Engineer: The target is acetolactate synthase from Desulfocapsaceae, possibly just one domain of it: MEKTRQVDAIAVLELVVNNHPGVMSHICGLFSRRAYNVEGIICIPMQDGMTSKMWLQVNEENKLEQIIKQVKKLPDVLTIERHDGGHRVFERVGVLV

The starting design is a 69-residue minibinder: MSEEVLRLAERILNAKSEQEFYFLALRLQRLLFPKDPEGFVEIMRDLAERTGKQEYKDFYENSKEAAEQ

Where does it sit?

Analyst: Its second and fourth helices cover the target's helical surface from Met24 to Arg34, the following loop, and the strand from Glu39 to Cys43. Every structure and binding change here is a computational prediction, not an observation.

Engineer: The first step edits the binder with Val5Ile and Asn62Gly. What happens?

Analyst: Predicted binding is much weaker, with no reliable pose. Val5, in helix 1, has no steady target contact, whereas Asn62, in helix 4, hydrogen-bonds to target Ser32 and packs against Arg33. Glycine removes that side chain and tends to loosen helices, making it the likelier cause.

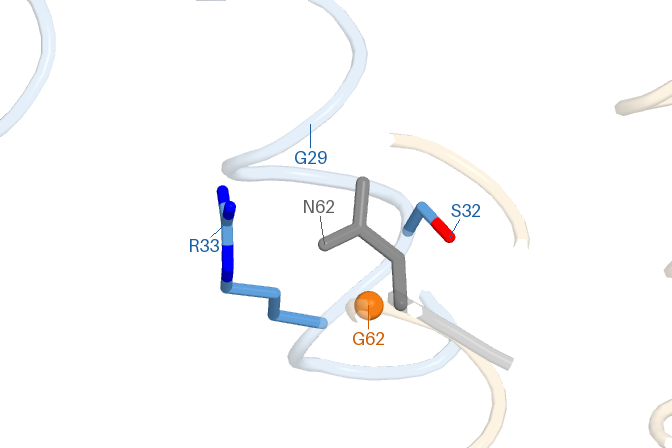
Asn62Gly near target Ser32 and Arg33, with the old side chain gray, the new orange and target residues blue. Here and below, any dashes link polar atoms that lie close in one sampled model; only those that persist from model to model count as bonds in the text.

Engineer: What about Tyr22Arg, in helix 2?

Analyst: The calculation strongly disfavors it. Tyr22 lies against target Met24, Ser25 and Cys28 and hydrogen-bonds to Ser25. Arginine yields no dependable placement, probably because a flexible, charged chain suits this largely nonpolar patch poorly.

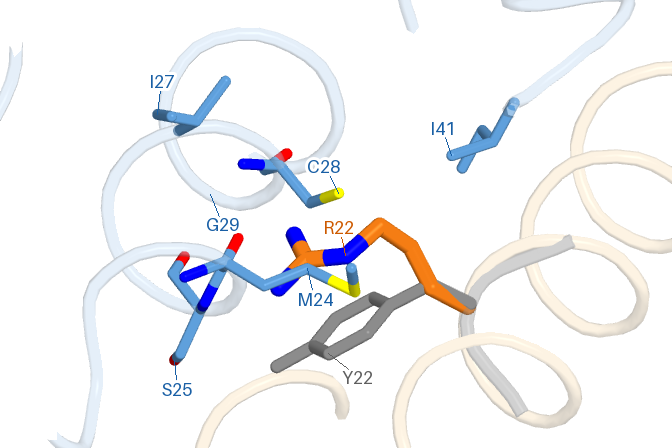
Tyr22Arg, overlaid on the earlier pose, near target Met24, Ser25 and Cys28.

Engineer: Leu26Phe with Gln29Arg?

Analyst: The modelled interface deteriorates sharply, leaving the pose uncertain. Leu26 packs on target Ser32 and Val38, while Gln29 touches Ala35 and hydrogen-bonds to the Ser32 backbone. Both edits add bulk to helix 2, and one adds charge, but this step cannot separate them.

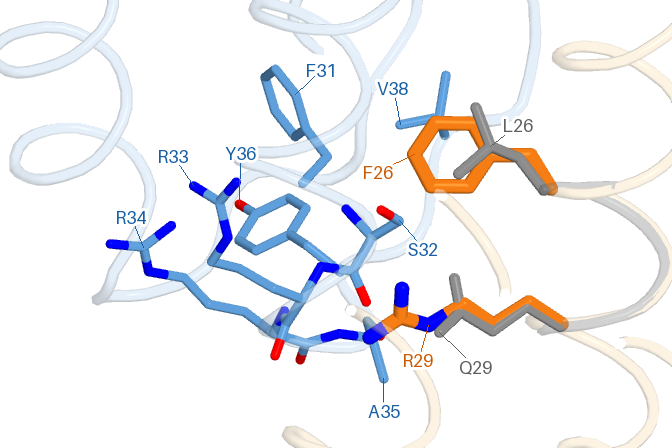
Leu26Phe and Gln29Arg, overlaid on the earlier pose, near target Ser32, Ala35 and Val38.

Engineer: Gln19Met with Phe59Ile?

Analyst: They are predicted to weaken binding greatly, and no clear pose emerges. Gln19, in helix 2, touches target Met24 and hydrogen-bonds to the backbone of Ile41 and Cys43, which methionine's side chain cannot replicate. Isoleucine replaces the helix 4 ring resting on target Ser32. Either loss could matter.

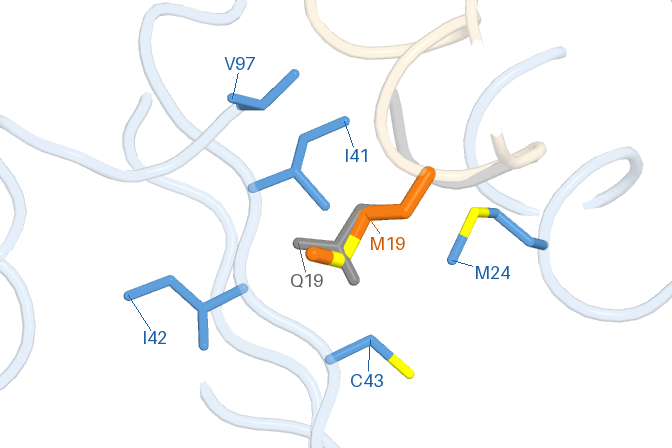
Gln19Met, overlaid on the earlier pose, near target Met24, Ile41 and Cys43.

Engineer: Gln19Tyr with Arg30Ala?

Analyst: Predicted binding is stronger, and this becomes the template, the design that further edits build on. Tyr19 packs on target Met24, Ile41, Ile42 and Cys43 and keeps the Ile41 backbone bond. Ala30, in helix 2, gives up arginine's salt bridge to target Glu39, and binder Tyr22 and Gln29 lose their hydrogen bonds to target Ser25 and Ser32. Broader packing along the strand may outweigh those losses.

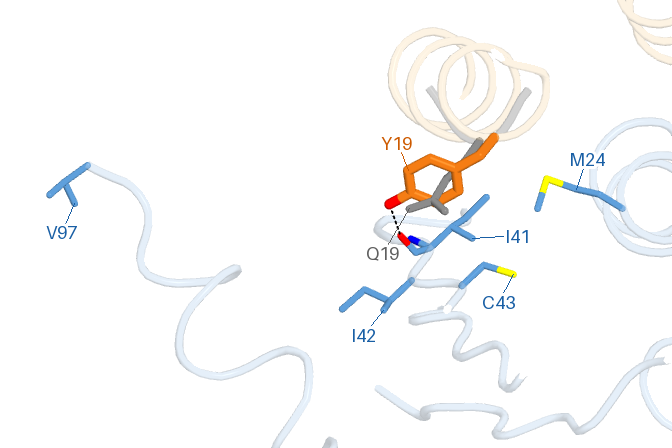
Gln19Tyr beside target Met24, Ile41, Ile42 and Cys43.

Engineer: Tyr22Phe with Phe59Tyr?

Analyst: The pair is disfavored by the calculation. Ring 22 still meets target Met24, Ser25 and Cys28, and ring 59 still meets Ser32. Binder Leu26 loses target Cys28, but other contacts appear, so the cause is unclear.

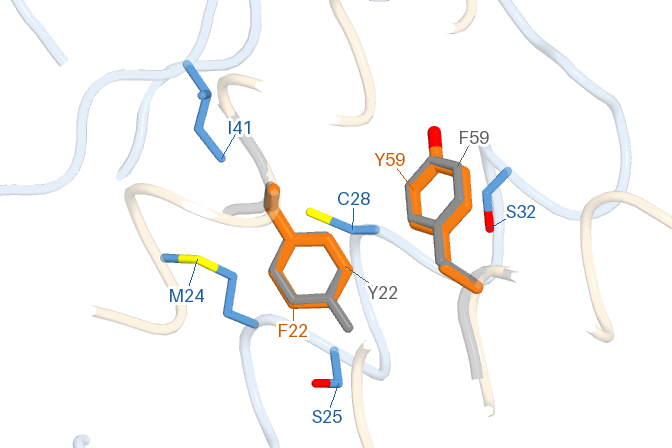
Tyr22Phe and Phe59Tyr near target Met24, Ser25, Cys28 and Ser32.

Engineer: Leu26Ala with Phe59Ala?

Analyst: Predicted binding is far weaker, without a trustworthy pose. In the template, Leu26 covers target Cys28, Val38 and Ile41, and Phe59 covers Ser32. Cutting both down to methyl groups probably hollows out the interface.

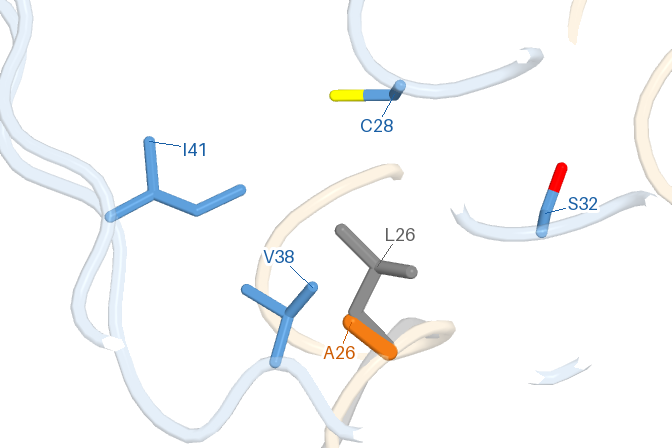
Leu26Ala, overlaid on the earlier pose, near target Cys28, Val38 and Ile41.

Engineer: Tyr19Gln, Gln29Arg, Ala30Arg and Leu47Ala together?

Analyst: The calculation heavily disfavors them and settles on no pose. Positions 19 and 30 merely regain their starting residues, so suspicion falls on the others. Arginine replaces a glutamine that touches target Ala35 and bonds to the Tyr36 backbone. Leu47, in helix 3, has no steady target contact but may support the binder's fold.

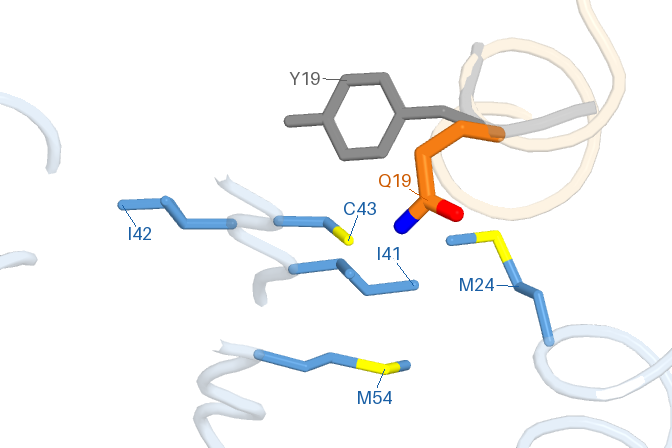
Tyr19Gln, overlaid on the earlier pose, near target Met24, Ile41 and Cys43.

Engineer: And Ala30Arg alone?

Analyst: Predicted binding is about the same, so the template keeps alanine. Ala30 only grazes target Asn37 and Val38, whereas arginine packs on Asn37 and restores the Glu39 salt bridge. That pairing may barely repay the cost of shedding water. This also points to Tyr19 as the source of the earlier gain.

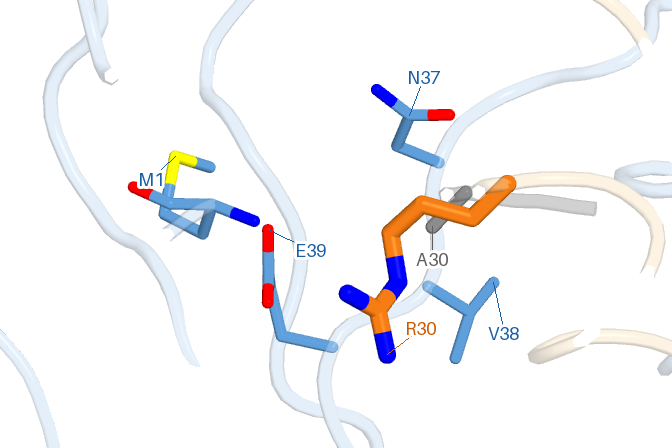
Ala30Arg beside target Asn37, Val38 and Glu39.

Engineer: Arg27Lys, Phe59Tyr, Asn62Asp and Gln69Ser?

Analyst: The modelled interface deteriorates badly, and its geometry is unreliable. Binder Arg27 and the terminal Gln69 hardly reach the target, but Phe59 and Asn62 both meet target Ser32. Aspartate loses asparagine's hydrogen-bond donor and adds charge, a plausible problem, though no edit is isolated.

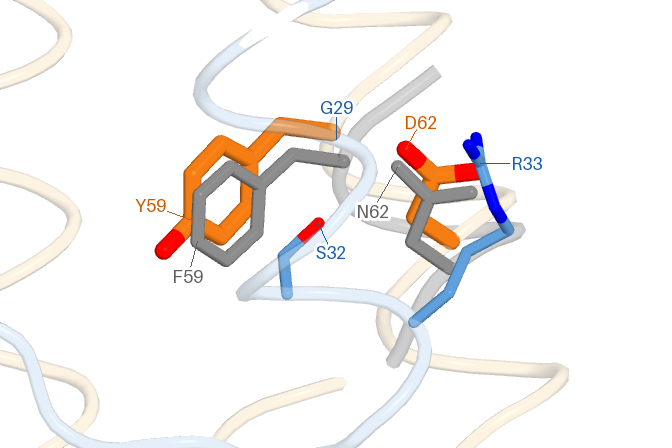
Asn62Asp and Phe59Tyr near target Gly29, Ser32 and Arg33.

Engineer: Glu18Thr with Tyr22Lys?

Analyst: These are predicted to weaken binding severely, with no convincing placement. Glu18, in helix 2, leans on target Met24, and Tyr22 covers Met24, Ser25 and Cys28. Lysine echoes the arginine result, suggesting this patch resists a positive chain in place of a ring, although threonine may contribute.

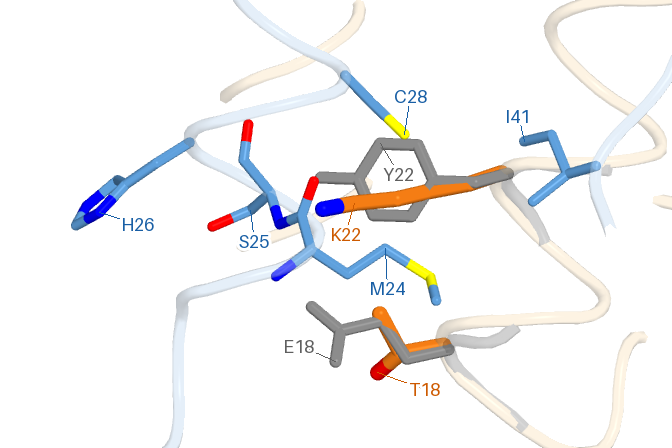
Tyr22Lys and Glu18Thr, overlaid on the earlier pose, near target Met24, Ser25 and Cys28.

Engineer: Asn62Glu by itself?

Analyst: Predicted binding is much weaker, and the pose becomes doubtful. An acid might seem suited to target Arg33, but glutamate is longer than asparagine and cannot donate a hydrogen bond to Ser32. The position appears to need a compact, neutral amide.

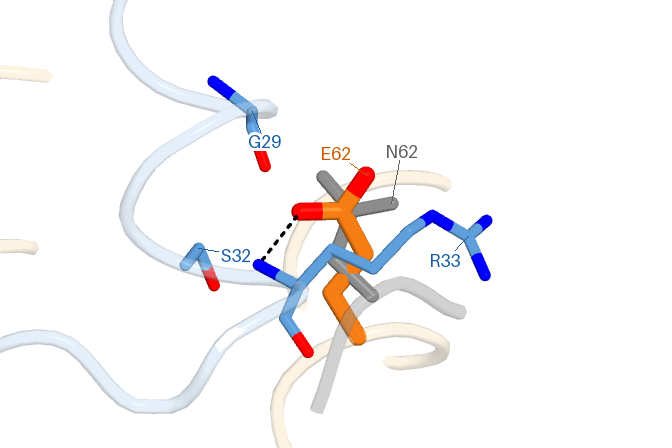
Asn62Glu near target Gly29, Ser32 and Arg33.

Engineer: Leu26Phe by itself?

Analyst: The modelled interface improves, and this becomes the template. The ring keeps leucine's contacts with target Cys28, Val38 and Ile41 and adds Phe31 and Ser32, apparently filling the space between helix and strand more fully. Binder Tyr19 meanwhile loses target Met24 and Cys43. Gln29Arg now looks the likelier problem in the earlier pairing, though that used a different template.

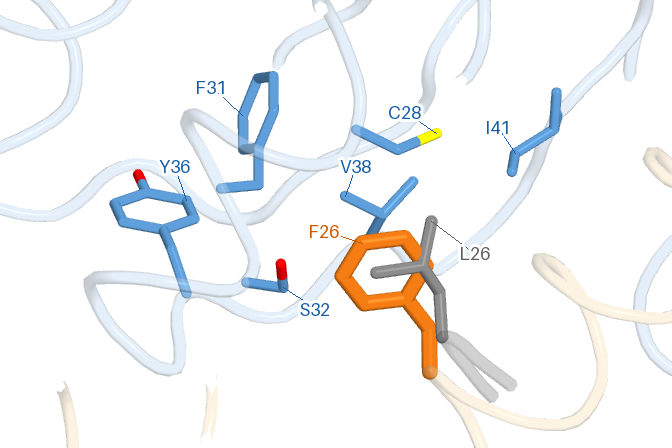
Leu26Phe among target Cys28, Phe31, Ser32, Val38 and Ile41.

Engineer: Tyr19Phe?

Analyst: The calculation is essentially indifferent, and tyrosine stays. Phenylalanine still packs on target Ile41 but loses the hydrogen bond to its backbone, so the hydroxyl seems to add little here.

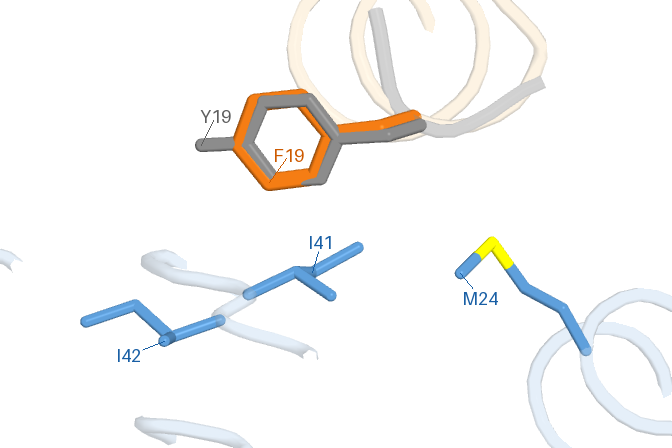
Tyr19Phe near target Met24, Ile41 and Ile42.

Engineer: Phe26Ile?

Analyst: It is strongly disfavored by the calculation, which finds no secure pose. The ring spanning target Cys28, Phe31, Ser32, Val38 and Ile41 is gone. Since leucine supports a pose, size alone is an unlikely explanation. Isoleucine branches close to the backbone and may fit the hollow or the helix poorly.

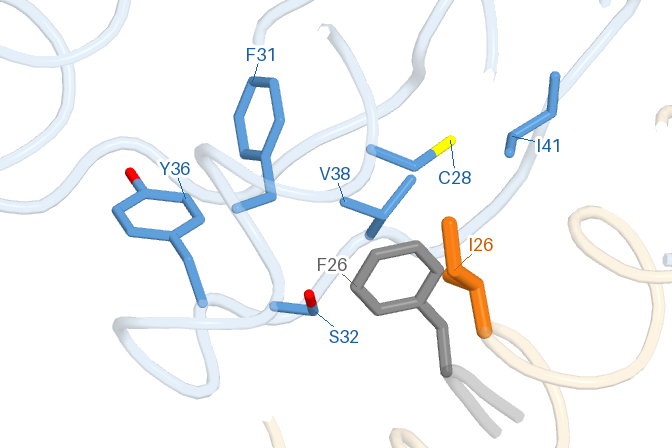
Phe26Ile near target Cys28, Phe31, Val38 and Ile41.

Engineer: Tyr19Trp?

Analyst: Predicted binding is effectively unchanged, so the template stands. Like tyrosine, tryptophan packs on target Ile41 and hydrogen-bonds to its backbone. There seems to be room for the larger ring, but it finds no new partners.

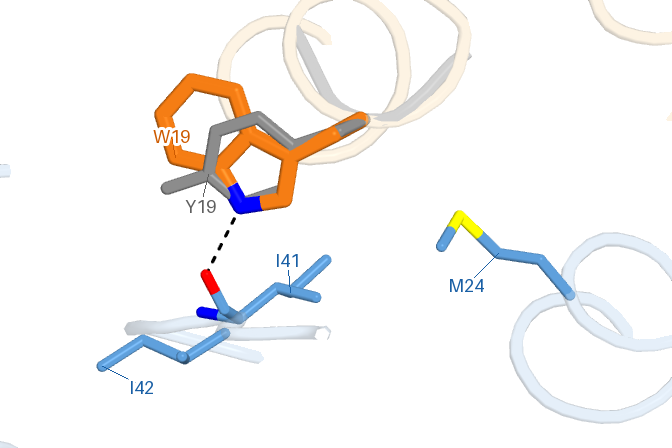
Tyr19Trp near target Met24, Ile41 and Ile42.

Engineer: Tyr19Gln, Tyr22Phe, Ala30Arg and Glu68Ala?

Analyst: Together they are predicted to strengthen binding, and all enter the template. Where tyrosine meets only target Ile41, Gln19 packs on Met24, Ile41 and Ile42 and bonds to the backbone of Ile41 and Cys43. Phe22 keeps tyrosine's packing, Arg30 reaches target Asn37 and Glu39, and position 68, in helix 4, still has no steady contact. Glutamine may suit the strand better with Phe26 present, but no single edit can take the credit.

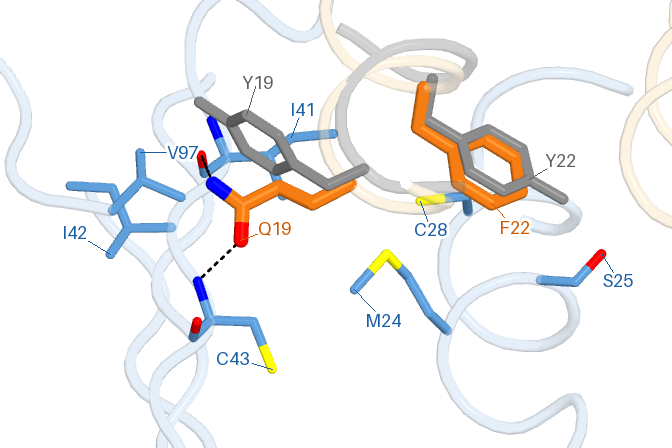
Tyr19Gln and Tyr22Phe near target Met24, Cys28, Ile41 and Cys43.

Engineer: Arg30Gln?

Analyst: The modelled interface holds about level, and arginine remains. Glutamine trades the contact with target Glu39 for a hydrogen bond to Asn37, again suggesting that charge is optional here.

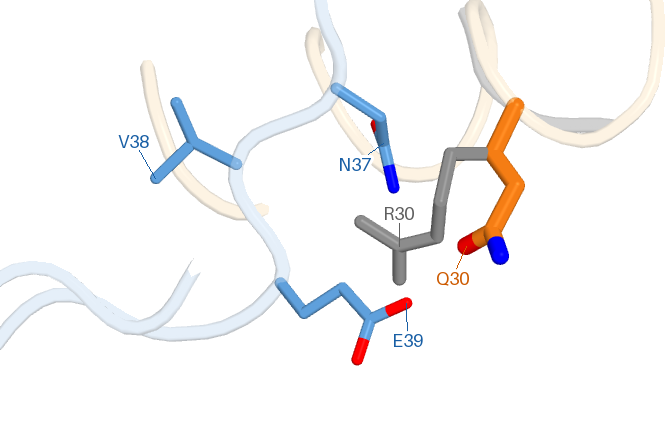
Arg30Gln beside target Asn37, Val38 and Glu39.

Engineer: Glu55Lys with Glu65Asp, both in helix 4?

Analyst: Predicted binding is far weaker. Glu65 packs on target Arg33 and forms a salt bridge with it, while the shorter aspartate scarcely reaches it. Glu55 only brushes target Ser25, and lysine has no steady contact. Binder Gln29 also loses target Ala35. The broken salt bridge is a likely cause, but the charge reversal at 55 could contribute.

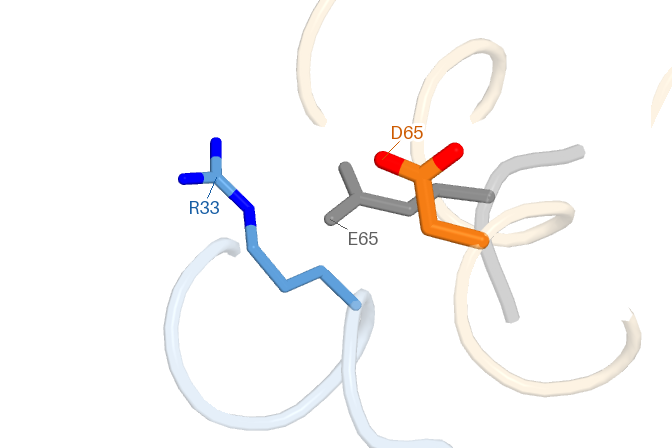
Glu65Asp beside target Arg33.

Engineer: Which design comes out best overall?

Analyst: The current template, which differs from the start by Tyr22Phe, Leu26Phe and Glu68Ala. Its predicted binding is much stronger than the starting design's, and its modelled interface is confident.

Its sequence is: MSEEVLRLAERILNAKSEQEFFFLAFRLQRLLFPKDPEGFVEIMRDLAERTGKQEYKDFYENSKEAAAQ

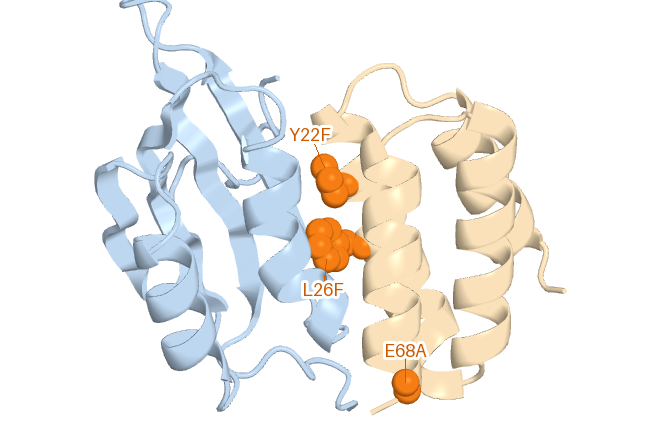
The final complex, with the target pale blue, the binder pale orange and side chains that differ from the start as orange spheres.

Engineer: So what does this target want from a binder?

Analyst: The predictions favor an aromatic center on helix 2, with a ring at 22 over target Met24, Ser25 and Cys28, and phenylalanine at 26 reaching Phe31, Val38 and Ile41. At 19 they favor glutamine bonding to the target strand's backbone, or an aromatic ring against Ile41, depending on the surrounding residues. Position 30 tolerates alanine, arginine or glutamine.

On helix 4, they favor keeping Asn62 against target Ser32 and, less certainly, Phe59 beside it and a glutamate at 65 long enough to reach target Arg33. They argue against positive chains at 22, isoleucine at 26 and glutamate at 62. Arginine at 29, glycine or aspartate at 62, and replacements of Phe59 also look risky, though these appear only alongside other edits.